The target is a heterodisulfide reductase subunit A-like protein from Methanomicrobiales: MEISPSPSILMEVYIDRVFCNGCGTCEEMCSMGVFQVNHRTHKAEAIRPQLCIGCFKCREFCPTQAIAPRWIMRVS

The starting binder is an antibody Fv: VH: QVQLVQSGAEVKKPGASVKVSCKAFGYDFTRRAIHWVRQAPGQGLEWVGWIFGGPGMTNYAQKFQGRVTMTRDTSISTAYMELSRLRSDDTAVYYCARFPKLQSSPAIWGQGTMVTVSS VL: DIQMTQSPSSVSASVGDRVTIACRASESVVISLNWYQQRPGKAPQLLIYAASNLQSGVPSRFSGSGSGTDFTLTINSLQPEDFATYYCQQWFSRPYTFGGGTKLEIK

Backbone model:
Amino acid sequence: MEISPSPSILMEVYIDRVFCNGCGTCEEMCSMGVFQVNHRTHKAEAIRPQLCIGCFKCREFCPTQAIAPRWIMRVS
Amino acid sequence: QVQLVQSGAEVKKPGASVKVSCKAFGYDFTRRAIHWVRQAPGQGLEWVGWIFGGPGMTNYAQKFQGRVTMTRDTSISTAYMELSRLRSDDTAVYYCARFPKLQSSPAIWGQGTMVTVSS
Amino acid sequence: DIQMTQSPSSVSASVGDRVTIACRASESVVISLNWYQQRPGKAPQLLIYAASNLQSGVPSRFSGSGSGTDFTLTINSLQPEDFATYYCQQWFSRPYTFGGGTKLEIK
Repeated sequence: MEISPSPSILMEVYIDRVFCNGCGTCEEMCSMGVFQVNHRTHKAEAIRPQLCIGCFKCREFCPTQAIAPRWIMRVS
Repeated sequence: QVQLVQSGAEVKKPGASVKVSCKAFGYDFTRRAIHWVRQAPGQGLEWVGWIFGGPGMTNYAQKFQGRVTMTRDTSISTAYMELSRLRSDDTAVYYCARFPKLQSSPAIWGQGTMVTVSS
Repeated sequence: DIQMTQSPSSVSASVGDRVTIACRASESVVISLNWYQQRPGKAPQLLIYAASNLQSGVPSRFSGSGSGTDFTLTINSLQPEDFATYYCQQWFSRPYTFGGGTKLEIK
């Protein structure tokens, strides 16, 4: 009987839409293609968060500090 | 055709400043960053910094912080790199480049600008 | 700063040979590693990004592998136009350092 699997650890990419100004720096600097600026909302979105390698360039370069990669623990 | 065209070679004395230009053609300059990379004669490549064409945000390698200033003029799609308090080990070819984006945009490099610093 | 060490510093090879160039990072860059080709008197050109992804328009004889600290560029069936200097570059954290280069000479 399997009661529950072990927790898994994931990198979540958080974007605070209040502070995001849509400048596109995160999209430009991410070598893994995690981000895209949505042209309708003018806000960044993490369209491929699973590809994040944890380099944190997006956090370092975001002028409004709207972006943070963070570890999360997921229990199924 | 997409290209980056740089200003001509410069000869400077120690302690002077140099300002290199990089004009973009064939794409929307305001949507992309321009990177600056230098190469001393017979040496490898060294990243200097970048400027984002539209908003003008900059980031510099710590080694150049305080001596480098990157600016741009969006009306003529041109980026500039100014390096002050020149010394002989600043002698190099200075390249501007647009790095690739989302695997679909090819990297584009300027032709390079030789800056020679000599007494 | 993350230091990038390339080996060998130079290599002579014949057309048709297989050439392997190594790059080692002083700390993990995961897969955030690019390879560039620079022909004499020319600006560098991107060959490989994210350790193993071939840039559009680059011949399939070029390949990249590795992760963490150890990376390899391989050229299968060397061609005369491959005479150049090759650089690795980490794109993980600034300053975005380059390796010292490997000069490839065609016999």

The site combines charged and nonpolar surfaces. The heavy chain covers a helix carrying target T25, E27, E28 and M29, the light chain meets target M32, the I53 to C55 loop and K57, and both touch target F61. Numbering is sequential along each chain and follows no antibody scheme. All structures and mutation effects here come from computational prediction, with nothing measured.

## Heavy N59Q

Heavy N59, in CDR-H2, rests against target F61, and glutamine lengthens it by one methylene. The mutant is predicted to bind far more weakly than the start. Its pose is too uncertain for contacts to explain the loss.

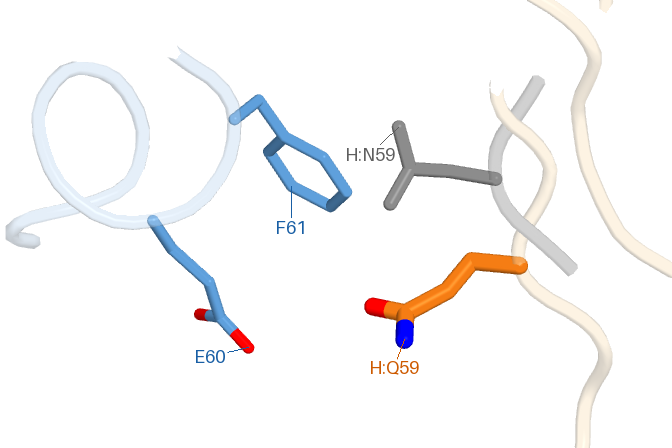
Heavy N59Q near target E60 and F61, with the old side chain gray, the new one orange and target residues blue. Only one of the repeated predictions is pictured each time, with dashes for its possible hydrogen bonds; some don't hold up in repeat predictions, and the text doesn't count them.

## Light S32V

Valine replaces a CDR-L1 serine that only grazes target S31, I53 and K57. Predicted binding is about the same. Valine brushes target S31 and I53, and although some contacts shift elsewhere, neither side chain seems engaged enough to matter.

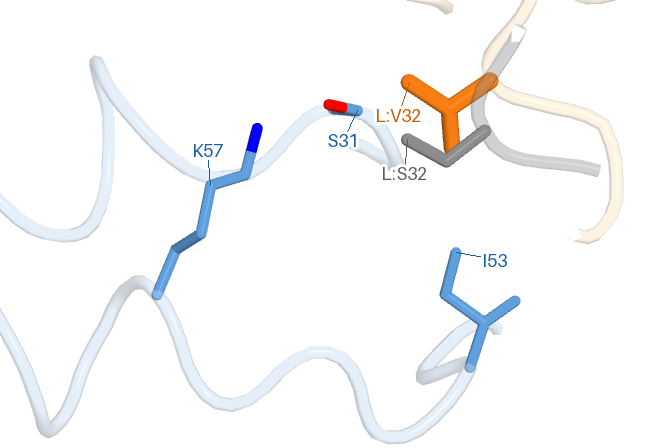
Light S32V beside target S31, I53 and K57.

## Heavy N59F

This mutation puts an aromatic ring in place of the asparagine touching target F61. Much weaker binding is predicted, with no reliable pose. Since polar and aromatic replacements both fare badly, the position may lack room for anything larger than asparagine.

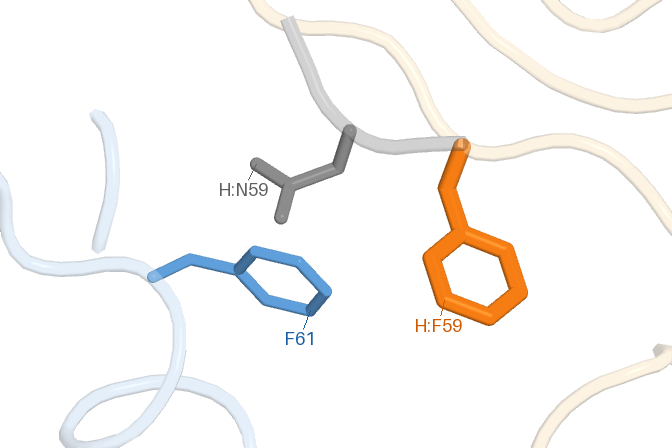
Heavy N59F with target F61.

## Light R94V

Light R94, in CDR-L3, lies against target E60 and F61 and forms a salt bridge with the glutamate. Valine leaves predicted binding essentially unchanged. It touches only target F61, suggesting that the salt bridge is dispensable, though contact shifts elsewhere may compensate.

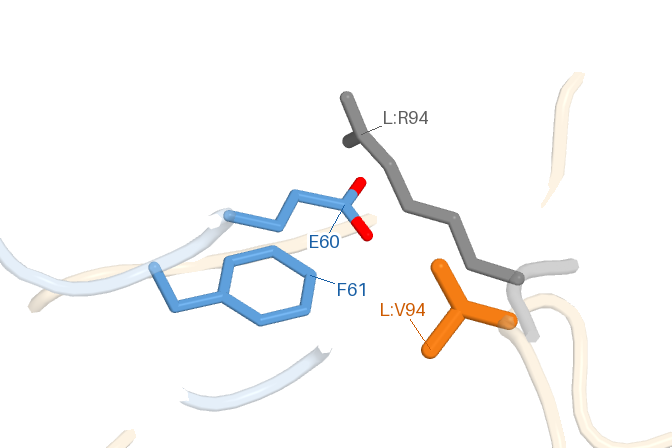
Light R94V beside target E60 and F61.

## Heavy A33N

In CDR-H1, heavy A33 touches target E28 and hydrogen-bonds to it through the backbone. The asparagine mutant is expected to bind about as tightly as the start, which remains the working design. Both contacts persist, probably because they ask little of the side chain.

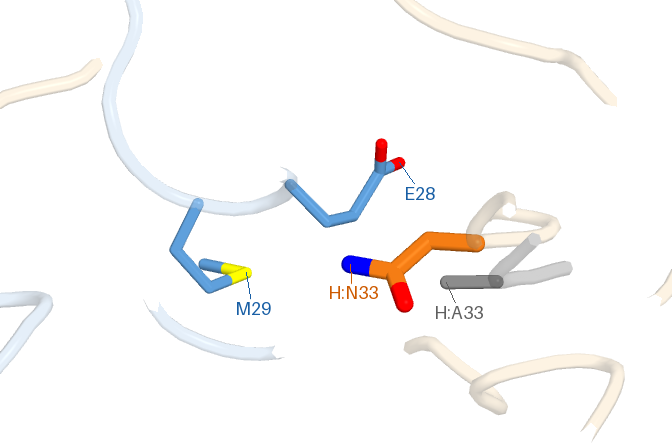
Heavy A33N near target E28 and M29.

## Heavy Q103F

Heavy Q103, in CDR-H3, has no consistent contact with the target. With phenylalanine there, the Fv is predicted to bind more tightly, and this becomes the working design. The ring lies against target R48 and L51, likely helping by covering the leucine and the arginine's aliphatic stem. Nearby, heavy K101 moves its salt bridge from target E27 to E28 and hydrogen-bonds to the E27 backbone.

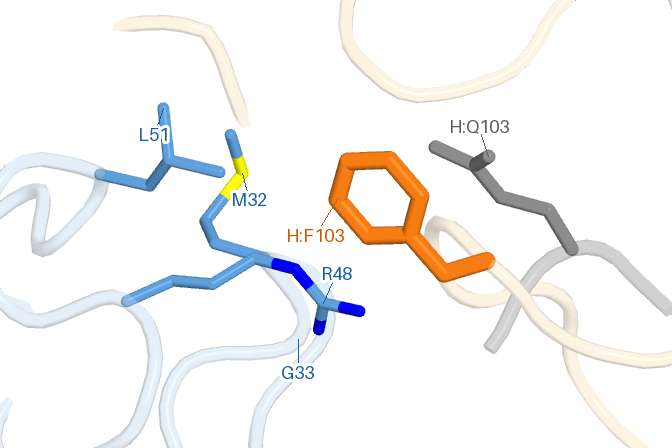
Heavy Q103F with target M32, G33, R48 and L51.

## Heavy R31L

In the working design, heavy R31 of CDR-H1 forms a salt bridge with target E27. Changing it to leucine weakens predicted binding. Leucine finds no lasting partner, so the lost charge pair is the likely cause.

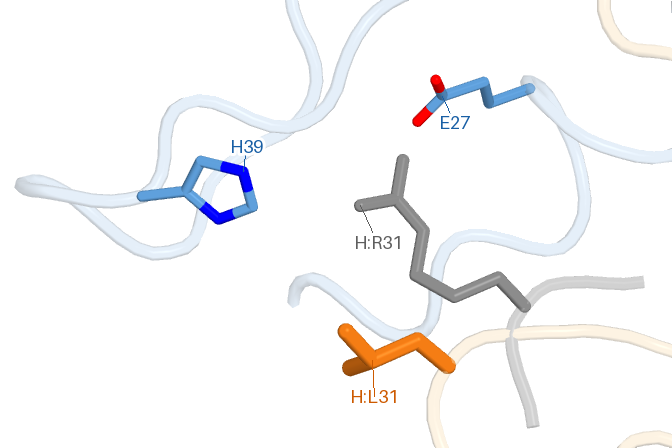
Heavy R31L near target E27 and H39.

## Heavy W50S

Serine replaces the CDR-H2 tryptophan that spans target M29 and F61. This mutant is predicted to bind more weakly. Serine makes no stable contact, and while light W91 and Y96 now reach target M29, they apparently cannot replace the indole's broad nonpolar face.

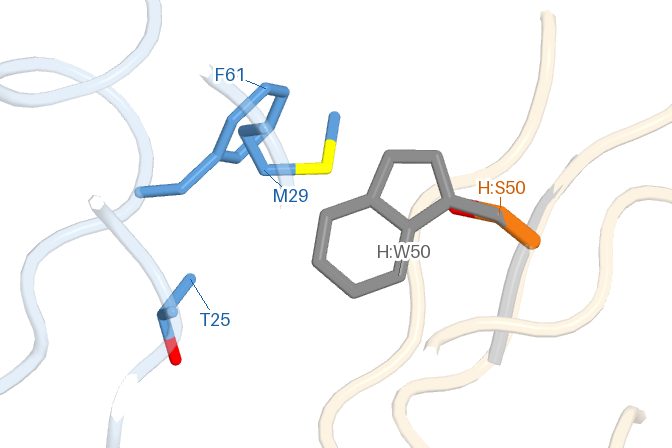
Heavy W50S with target T25, M29 and F61.

## Light R94F

Light R94, still paired with target E60 and touching F61, now becomes phenylalanine. Tighter binding is predicted, and the mutation joins heavy Q103F in the working design. The ring contacts target M29, K57 and F61, while light F92 gains a backbone hydrogen bond to target K57. Because valine makes no appreciable difference, the benefit probably comes from the ring's reach more than from removing the charge.

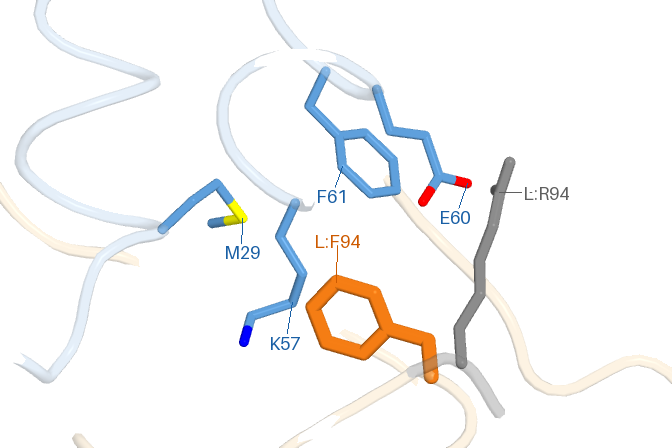
Light R94F among target M29, K57, E60 and F61.

## Light F92L

Light F92, in CDR-L3, covers target I53, G54 and C55 as well as bonding to K57. The leucine mutant is predicted to bind more weakly. It keeps the backbone bond and the contact with target I53 but loses G54 and C55, and heavy L102 loses a backbone bond to target S31. A flat ring likely fits over this glycine-containing loop better than a branched chain does.

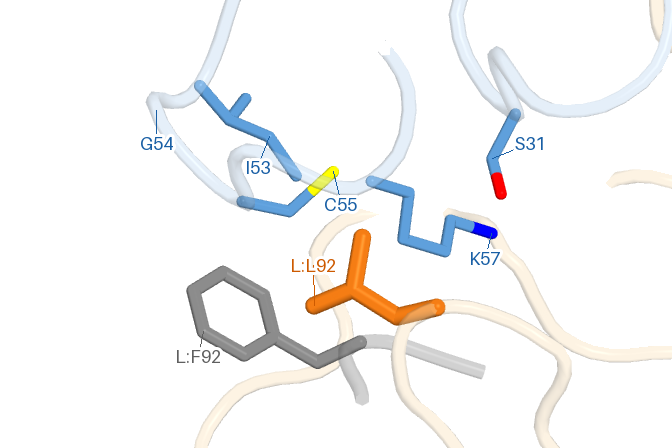
Light F92L with target S31, I53, G54, C55 and K57.

## Heavy L102V

Heavy L102, in CDR-H3, touches target M32 and shares a backbone-to-backbone hydrogen bond with target S31. Shortening it to valine has little effect on predicted binding, and leucine stays. Valine preserves the bond and contacts target M1, S31 and M32, so a smaller nonpolar group appears sufficient.

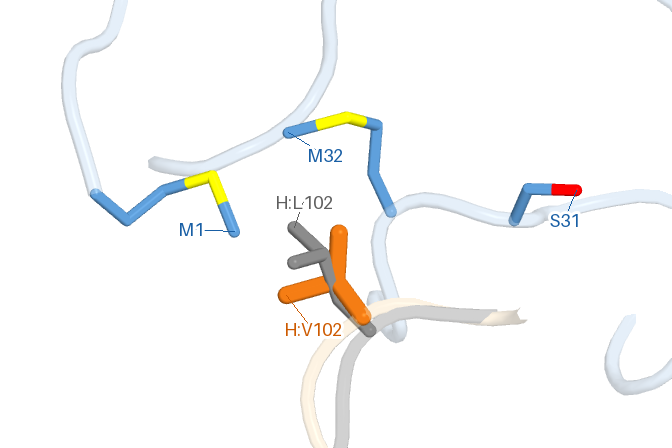
Heavy L102V near target M1, S31 and M32.

## Heavy F52Q

Glutamine takes the place of the CDR-H2 ring lying across target G24, T25 and E28. Predicted binding falls sharply. Glutamine hydrogen-bonds to target T25 and touches only that residue. Heavy M57 also loses target T25 and P63, and heavy K101 loses its salt bridge, suggesting that the ring helps seat the surrounding interface.

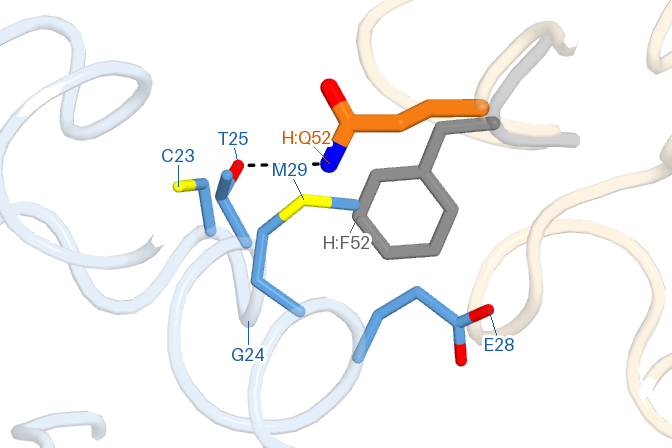
Heavy F52Q with target C23, G24, T25, E28 and M29.

## Light W91D

Light W91, in CDR-L3, contacts target S31 and M32 and makes a backbone hydrogen bond to target K57. With aspartate, the Fv is predicted to bind more tightly, and the working design takes the mutation. Only the backbone bond remains, so the contacts do not explain the gain. A negative charge near the lysine may help, although no salt bridge appears.

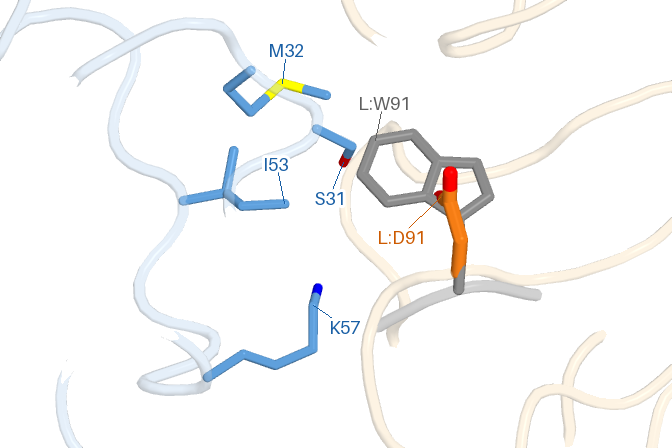
Light W91D beside target S31, M32, I53 and K57.

## Heavy L102N

Heavy L102, still bonded to target S31 and touching M32, becomes a polar residue of similar size. The prediction is weaker binding. Asparagine gives up both contacts and hydrogen-bonds to target E27 instead. Given that valine is tolerated, a nonpolar side chain probably helps hold this backbone against the target.

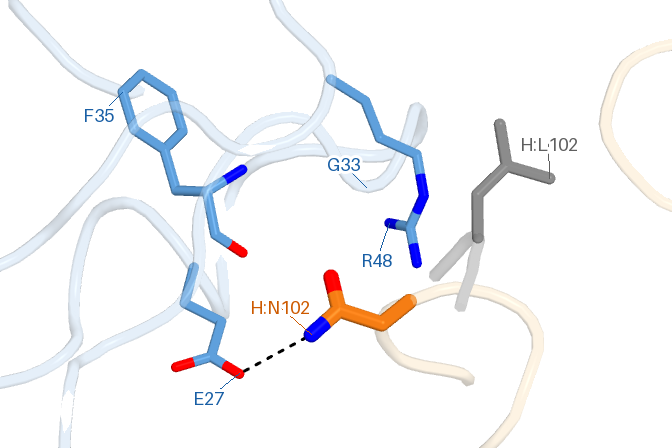
Heavy L102N, with the old binder overlaid on the new pose, near target E27, G33, F35 and R48.

## Heavy F103Y

Tyrosine adds a hydroxyl to the CDR-H3 ring that meets target R48 and L51. Predicted affinity holds about level, and the working design keeps phenylalanine. Tyrosine makes the same contacts, implying that the shared ring is what counts.

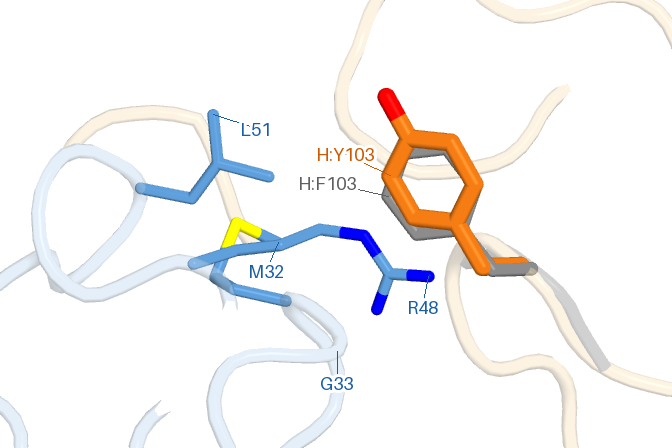
Heavy F103Y with target M32, G33, R48 and L51.

## The design and what the predictions favor

The best design in the series carries heavy Q103F and light W91D/R94F, and is predicted to bind far more tightly than the start, with a confidently modelled interface: VH: QVQLVQSGAEVKKPGASVKVSCKAFGYDFTRRAIHWVRQAPGQGLEWVGWIFGGPGMTNYAQKFQGRVTMTRDTSISTAYMELSRLRSDDTAVYYCARFPKLFSSPAIWGQGTMVTVSS VL: DIQMTQSPSSVSASVGDRVTIACRASESVVISLNWYQQRPGKAPQLLIYAASNLQSGVPSRFSGSGSGTDFTLTINSLQPEDFATYYCQQDFSFPYTFGGGTKLEIK

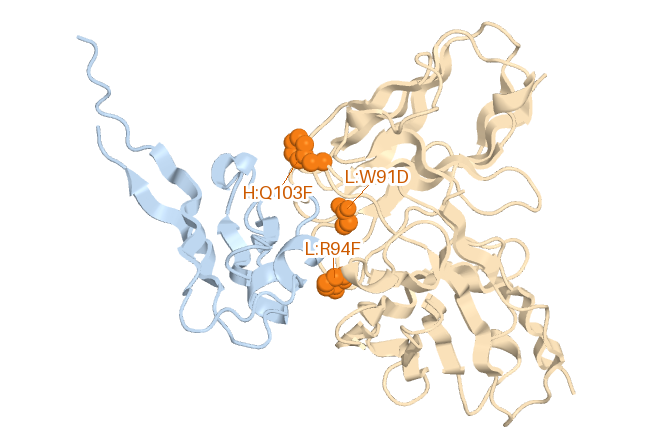
The whole complex, with the target pale blue, the binder pale orange and side chains that differ from the start as orange spheres.

The predictions favor aromatic coverage of the target's nonpolar patches. Heavy F52 lies over target G24 and T25, heavy W50 and light F94 share target M29 and F61, and light F92 covers target I53 to C55. Either phenylalanine or tyrosine at heavy 103 extends the interface to target R48 and L51. Light 91 is the exception, where aspartate is preferred to tryptophan.

Target E27 and E28 pair with heavy R31, R32 and K101, although only heavy R31 is tested by mutation. Backbone hydrogen bonds link heavy 33 to target E28, heavy 102 to target S31, and light 91 and 92 to target K57. Leucine or valine suits heavy 102, while light S32V and heavy A33N offer no predicted gain.

The changes to avoid, on these predictions, are above all enlarging heavy N59 and trading the heavy F52 ring for a polar group. Removing the rings at heavy 50 or light 92, losing the charge at heavy 31, and making heavy 102 polar are also disfavored.